Client: The target is a DUF2249 domain-containing protein from Actinomycetes: MSTHEQIPLTETKQHACGCGCSDEGVPTLDARVIPHAIRHATVFGAFAAIPAGGSMDLIAPHNPLPLLAQLQDQFGAIDIAYLEEGPEKWTLRLTRSA

The starting nanobody, numbered sequentially, is: QVQLQESGGGLVQAGGSLRLSCVASGRISEDDETVWFRQAPGKERKFVAAIFKSLKRYAESVKGRFTISRDNAKNTVHLQMNSLKPEDTAVYYCHSYDEYNDEDYWGKGTQVTVSS

Predicted complex (target, then binder):
């Protein structure tokens, strides 16, 4: 068992600010830096950690419709918002059903 | 080896229609995603529409006007473009990604010009 909580995150400003930006606690996974052989399993593992009603951002080198179909098959409906639409960088905000 | 060939481009007046085709001459299946992009002069290549099996996605600028479809018997993906606007003028490219081999395939593009 390792314990690596050495940073008091309570000192991080909550950016639930009046500027309309939202950065509080939406984890981001950049699949472009993940070796292709393990990319699919890595994205699945990350998404599995997101609670119902929660969100994550996925950055991918291709539009990940095949992966999204598989995620929906396993986890149910997913709300998908495209923040960037390629051709080489696809950024999606994925939200699990509540 | 997948080779992609776009066709169906041309000159059309605003309000008109064109039907683009992307024909694959190698291994491609309904399990591969096909994406249409377009590139206007001096601009970056931008997403238009994608199809994977029965799933379809469209850029907001073309929703309700463009329809993507697949004809598996002819190994062809179509883009039906209705209610065309001058802003749709671009070279249209189809793209296929082979996830198994981690390979990208691009067509050479077909010009669409929409005049007022």
């Amino acid at each position: 068992m390792s314990t690596h909580e050495q940073i008091p995150l309570t000192e991080t400003k909550q950016h639930a600010c009046g500027c309309g930006c939202s950065d509080e606690g939406v984890p981001t996974l950049d699949a472009r830096v993940i070796p292709h052989a393990i990319r699919h399993a890595t994205v699945f593992g990350a998404f599995a950690a997101i609670p119902a009603g929660g969100s994550m951002d996925l950055i991918a080198p291709h539009n990940p419709l095949p992966l999204l179909a598989q995620l929906q098959d396993q986890f149910g409906a997913i709300d998908i918002a495209y923040l960037e639409e390629g051709p080489e960088k696809w950024t999606l905000r994925l939200t699990r059903s509540a | 080896q997948v080779q992609l060939q776009e066709s169906g481009g041309g000159l059309v007046q605003a309000g008109g229609s064109l039907r683009l085709s992307c024909v694959a001459s190698g291994r491609i299946s309904e399990d591969d995603e096909t994406v249409w992009f377009r590139q206007a002069p001096g601009k970056e290549r931008k997403f238009v529409a994608a199809i994977f099996k029965s799933l379809k996605r469209y850029a907001e600028s073309v929703k309700g006007r463009f329809t993507i479809s697949r004809d598996n018997a002819k190994n062809t993906v179509h883009l039906q473009m209705n209610s065309l606007k001058p802003e749709d003028t671009a070279v249209y490219y189809c793209h296929s990604y082979d996830e198994y081999n981690d390979e990208d395939y691009w067509g050479k593009g077909t010009q669409v010009t929409v005049s007022s």

Consultant: Every structure and every mutation's effect here is inferred from computer predictions, not measured.

Client: Binder Tyr97 in CDR3 hydrogen-bonds to target His36 and touches His62, while binder Asp102 rests against that His36. Could Y97N with D102L cost the binder some grip?

Consultant: Yes, the predicted grip loosens sharply, and no reliable pose emerges. Losing polar partners beside the histidines may matter, but neither mutation can be singled out.

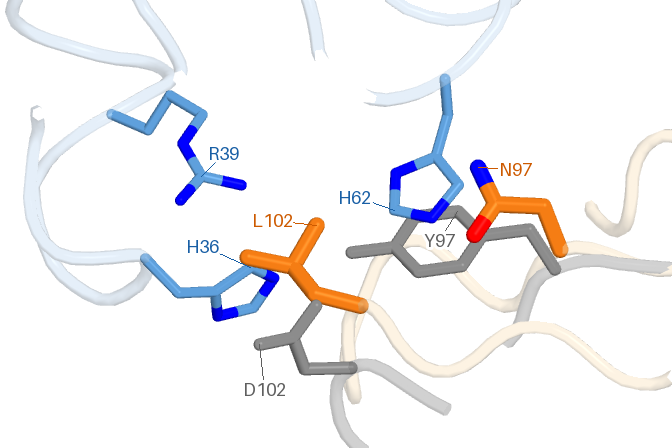
Y97N and D102L, laid onto the earlier pose, near target His36, Arg39 and His62, with old side chains gray, new ones orange and target residues blue. The close-ups each come from a single predicted structure, whose polar contacts are dashed; the discussion ignores those that don't recur across predictions.

Client: Binder Glu33 in CDR1 hydrogen-bonds to target Asn63 and touches Leu65; binder Glu99 in CDR3 bonds through its backbone to target His36. I'm worried E33Q with E99D might wreck binding. Should I be?

Consultant: No, they should enhance it, and both carry forward. Gln33 adds a hydrogen bond to the backbone of target Asn63, plausibly because its amide can donate one. The shorter Asp99 adds bonds to target His36 and His40. Either could explain the gain.

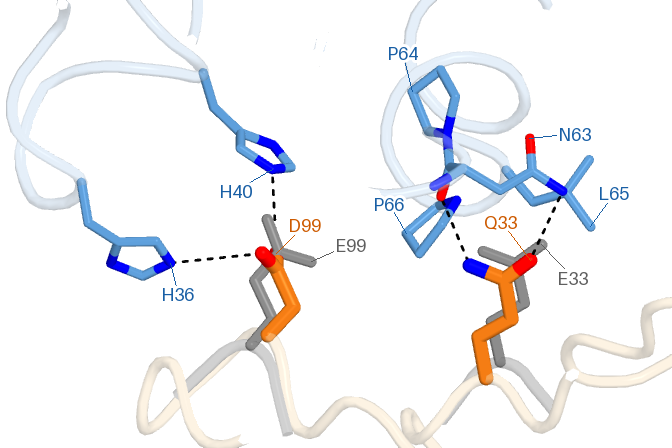
E33Q and E99D near target His36, His40, Asn63 and Leu65.

Client: In CDR2, binder Lys53 has no lasting contact, while Arg57 lies against target Tyr82 and forms a salt bridge with Glu85. Does K53L with R57N impair binding?

Consultant: Yes, predicted binding is badly impaired. Leu53 stays unengaged. Asn57 touches target Leu65 and hydrogen-bonds to Tyr82, but the lost charge pairing is the likely cost.

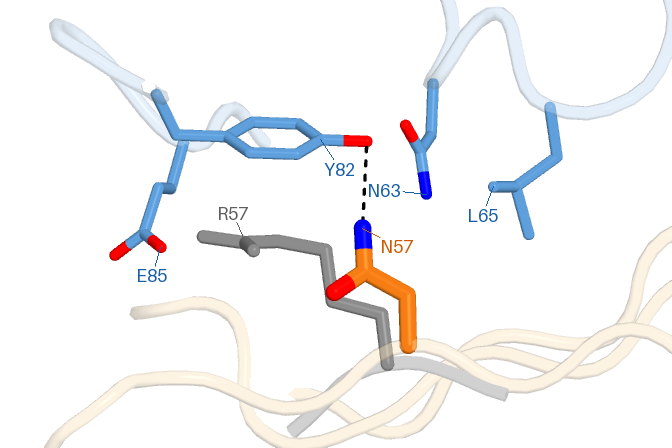
R57N near target Leu65, Tyr82 and Glu85.

Client: Could R57V with D99H weaken the grip, replacing both that bridge to target Glu85 and the aspartate bonded to His36 and His40?

Consultant: Yes, the modelled grip is much looser. Val57 meets target Leu65, Ile80 and Tyr82, while His99 only grazes Pro66. The binder shifts, and its Gln33 loses a bond to target Asn63. New nonpolar contacts apparently cannot replace the polar anchors.

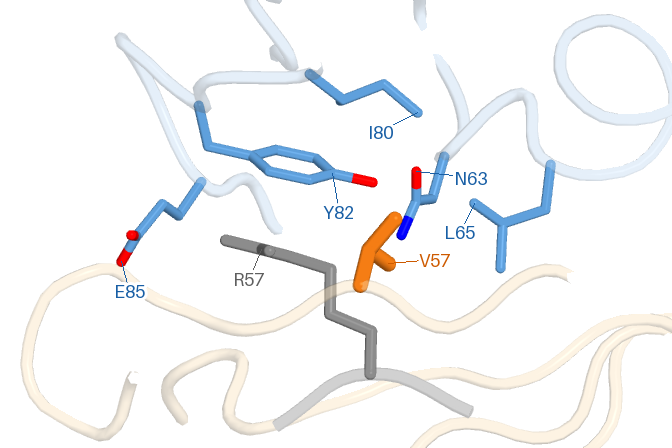
R57V near target Leu65, Ile80, Tyr82 and Glu85.

Client: Should I worry about R57Y with Y100F? They change the salt-bridging arginine and a CDR3 tyrosine that brushes target His36.

Consultant: Yes, binding is predicted to worsen. Tyr57 touches target Tyr82 and hydrogen-bonds to Glu85, probably a poor substitute for a charge pair. Phe100 remains peripheral, and binder Asp99 loses a bond to target His36.

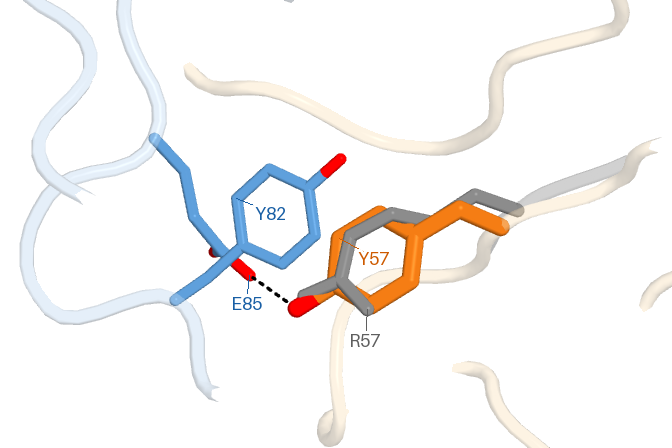
R57Y beside target Tyr82 and Glu85.

Client: Binder Gln33 bonds to target Asn63, and Phe52 in CDR2 covers target Leu65 and Pro66. Does Q33A with F52V impair binding?

Consultant: Yes, severely, in the prediction. Ala33 touches target Leu65 and Pro66, and Val52 meets Leu65 and Ala69. The binder moves: its Lys53 pairs with target Asp73, but framework Phe37 leaves target Pro87 and Trp90. The smaller side chains probably no longer hold the original fit.

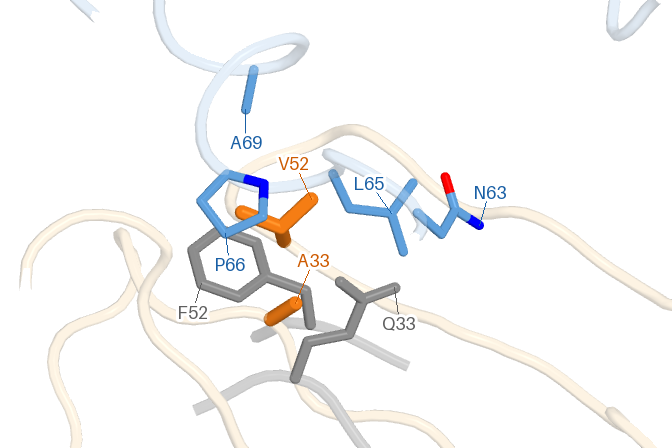
Q33A and F52V near target Asn63, Leu65, Pro66 and Ala69.

Client: Could R57W with Y97L cost some grip, given that the arginine engages target Tyr82 and Glu85, and the tyrosine touches His62?

Consultant: Yes, the predicted grip loosens greatly, leaving no dependable pose. Losing both a charge and an aromatic contact is a plausible cause.

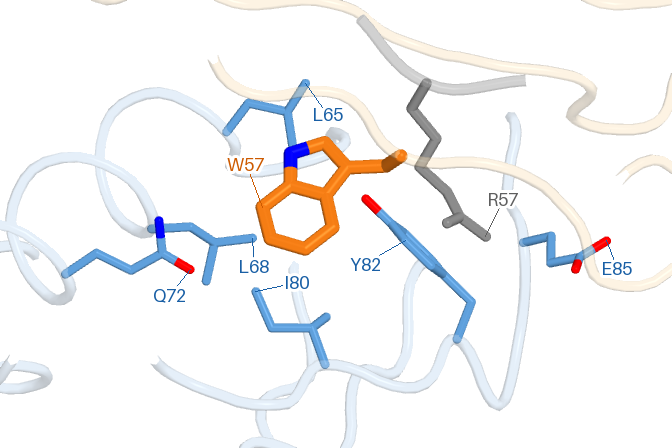
R57W near target Leu65, Tyr82 and Glu85.

Client: Binder Phe52 covers target Leu65 and Pro66, while Ala59, also in CDR2, has no steady partner. Is F52L with A59M cause for concern?

Consultant: Yes, binding is expected to weaken. Leu52 keeps both neighbours and Met59 finds none, although binder Tyr97 gains a bond to target His36. Leucine may cover the patch less fully than a ring, but the methionine could also contribute.

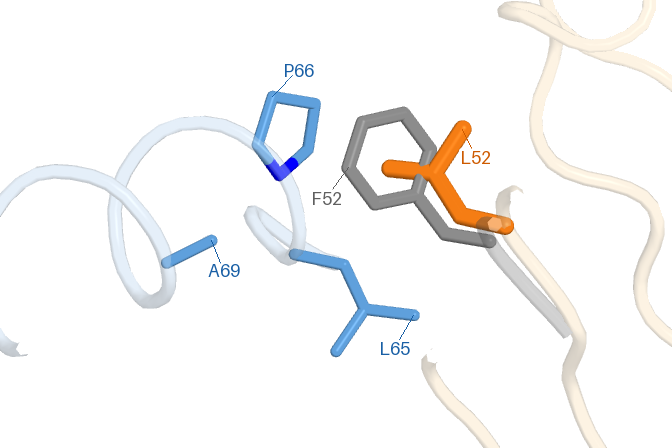
F52L near target Leu65, Pro66 and Ala69.

Client: In CDR2, binder Leu55 touches target Ala69, and Lys56 makes no consistent contact. Does L55I with K56L impair binding?

Consultant: No, predicted binding improves, making this variant the best design so far. Ile55 now rests on target Leu65, while Leu56 remains unengaged. The branched isoleucine may fit this hydrophobic spot better, though the two effects cannot be separated.

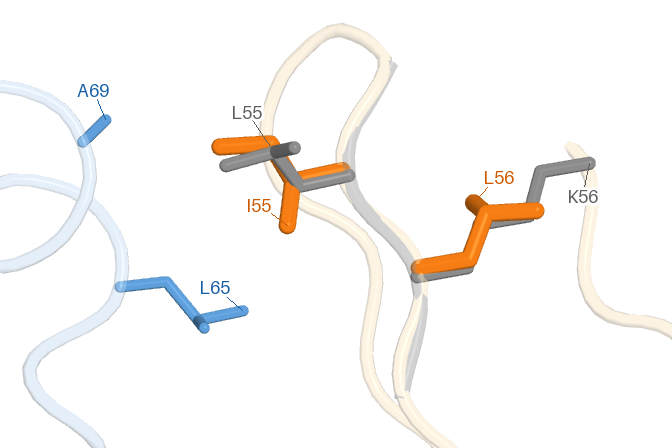
L55I and K56L near target Leu65 and Ala69.

Client: Binder Gln33 bonds to both side chain and backbone of target Asn63, and touches Leu65. Could Q33Y loosen the grip?

Consultant: Yes, the modelled grip is far looser, with no trustworthy pose. A bulky ring probably cannot reproduce the amide's hydrogen bonding in that space.

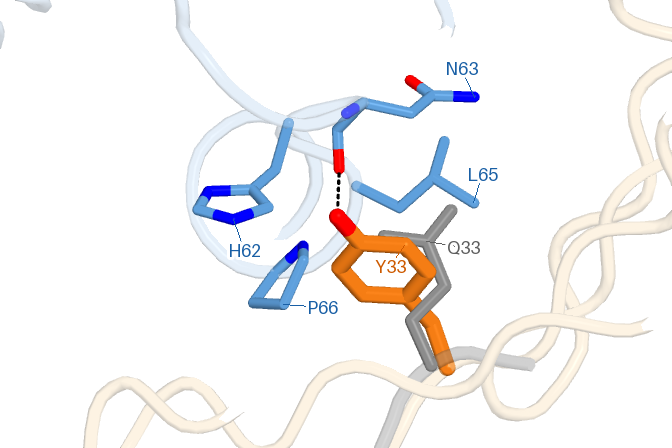
Q33Y near target His62, Asn63, Leu65 and Pro66.

Client: I'm uneasy about R57Y with Y100L, again changing the partner of target Glu85 and the residue skimming His36. Should I be?

Consultant: Yes, predicted binding declines. Tyr57 again touches target Tyr82 and bonds to Glu85, and Leu100 hardly engages. Binder Asp104 gains a bond to target His62, which apparently cannot offset the missing salt bridge.

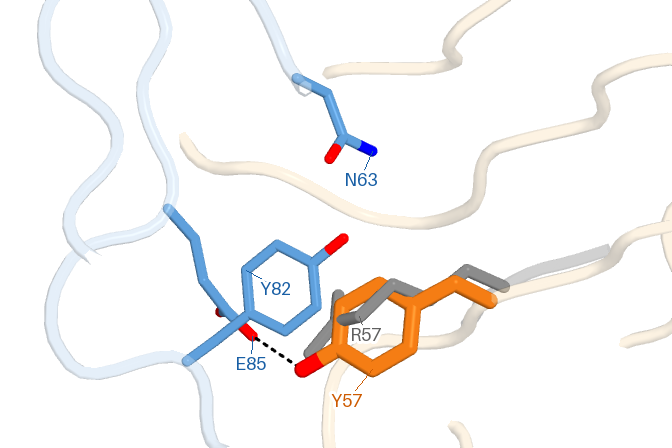
R57Y near target Asn63, Tyr82 and Glu85.

Client: Does R57N with D102A impair binding? The arginine pairs with target Glu85, and the aspartate leans on His36.

Consultant: Yes, the prediction shows a large loss. Asn57 hydrogen-bonds to target Asn63 and Tyr82, while Ala102 loses contact. Both variants with Asn57 fare very poorly, which points toward the lost charge, though each has a second mutation.

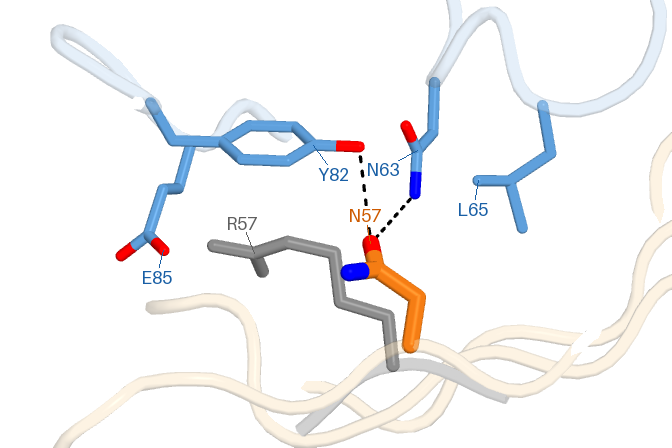
R57N near target Asn63, Tyr82 and Glu85.

Client: Binder Tyr97 lies against target His62. Could Y97S alone cost some grip?

Consultant: Yes, the computed grip loosens. Ser97 still touches that histidine, but binder Asp99 loses its bond to target His40. The ring may both provide surface and help position CDR3.

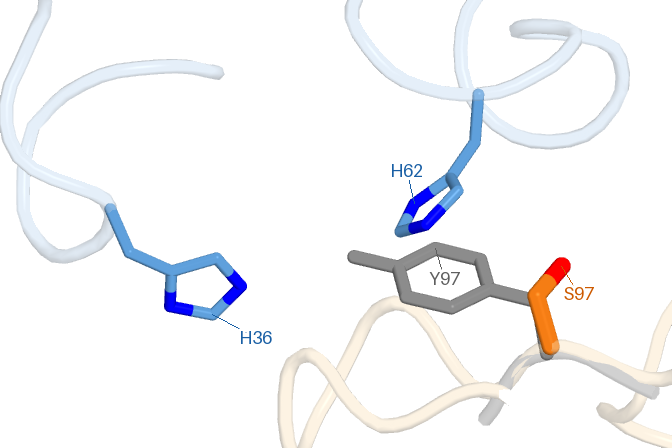
Y97S near target His36 and His62.

Client: Might Q33K with Y97V wreck binding? The glutamine holds target Asn63, and the tyrosine touches His62.

Consultant: Yes, binding is predicted to fall steeply, and no convincing pose remains. Lysine cannot accept hydrogen bonds as glutamine can, and valine has no ring; either could matter.

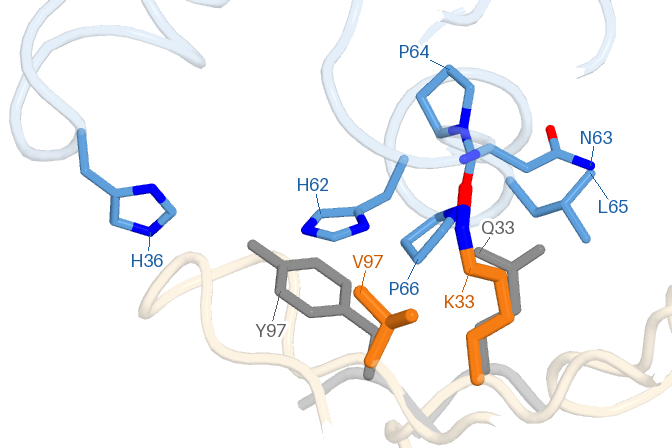
Q33K and Y97V near target His36, His62, Asn63 and Leu65.

Client: Binder Ala50 in CDR2 only just reaches target Asn63 and Leu65. Does A50V impair binding?

Consultant: Yes, modelled binding is impaired. Yet Val50 settles against target Leu65, and binder Asp104 gains a bond to target His62. These contacts don't explain the loss.

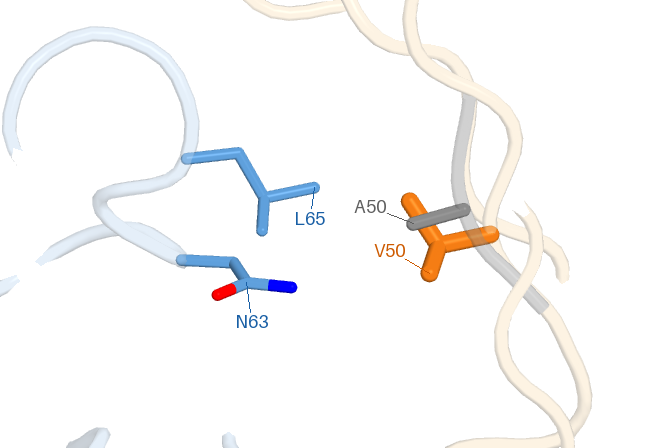
A50V near target Asn63 and Leu65.

Client: Could Q33N with F52K cost some grip, given the glutamine's bonds to target Asn63 and the ring's contact with Leu65 and Pro66?

Consultant: Yes, the predicted grip loosens drastically, with no credible pose. Asparagine may be too short, and lysine would bring charge to a hydrophobic patch.

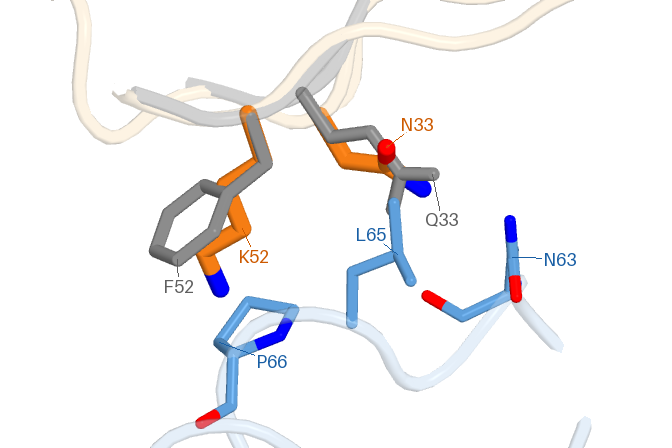
Q33N and F52K, laid onto the earlier pose, near target Asn63, Leu65 and Pro66.

Client: Should I worry about R57Y by itself, replacing the arginine at target Tyr82 and Glu85?

Consultant: Yes, binding is expected to worsen. Tyr57 retains both partners, and binder Asp104 again bonds to target His62. So this mutation suffices for a loss, probably because a neutral hydroxyl holds glutamate less well than arginine does.

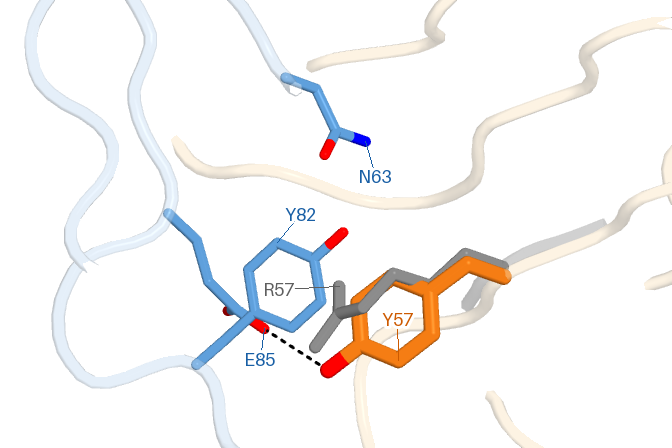
R57Y near target Asn63, Tyr82 and Glu85.

Client: Binder Phe52 sits on target Leu65 and Pro66. Does F52W impair binding?

Consultant: No, predicted binding improves, and the mutation is kept. Trp52 retains both contacts and also reaches target Ala69, so its larger ring likely covers more of this hydrophobic helix surface.

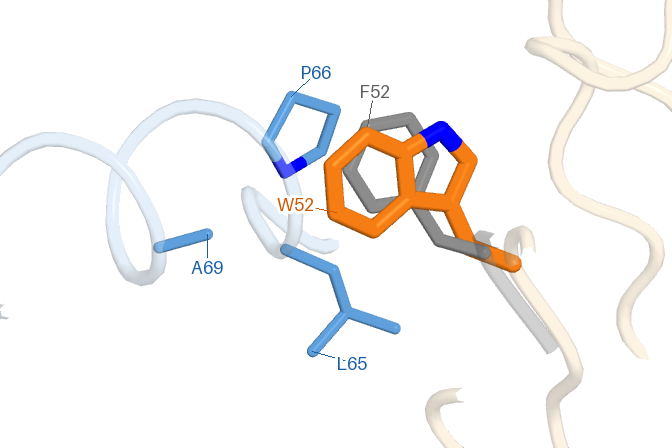
F52W near target Leu65, Pro66 and Ala69.

Client: Which design comes out best overall?

Consultant: The one combining E33Q, F52W, L55I, K56L and E99D. It has a confidently modelled interface and is predicted to bind far better than the start: QVQLQESGGGLVQAGGSLRLSCVASGRISEDDQTVWFRQAPGKERKFVAAIWKSILRYAESVKGRFTISRDNAKNTVHLQMNSLKPEDTAVYYCHSYDDYNDEDYWGKGTQVTVSS

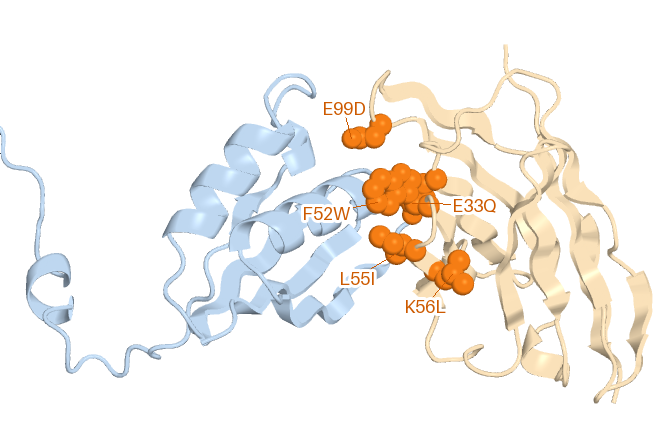
The final complex, with the target pale blue, the binder pale orange and side chains differing from the start as orange spheres.

Client: What does this target want from a binder?

Consultant: The predictions favor hydrophobic cover flanked by specific polar partners. Target Leu65, Pro66 and Ala69 suit a large aromatic at binder position 52, with isoleucine at 55 alongside. Target Asn63 suits glutamine at 33, and Tyr82 and Glu85 suit arginine at 57.

In CDR3, they favor aspartate at 99 for target His36 and His40, and tyrosine at 97 against His62, with Asp102 retained beside target His36. Binder framework residues Phe37, Arg45, Phe47 and Trp106 cover the target's Glu85, Gly86, Pro87 and Trp90, though no variant probes them.

The predictions argue against removing the charge at 57, putting a bulky ring at 33, shrinking 97 or enlarging Ala50 to valine. Smaller or charged residues at 52 also look unfavorable, although they appear only alongside other mutations.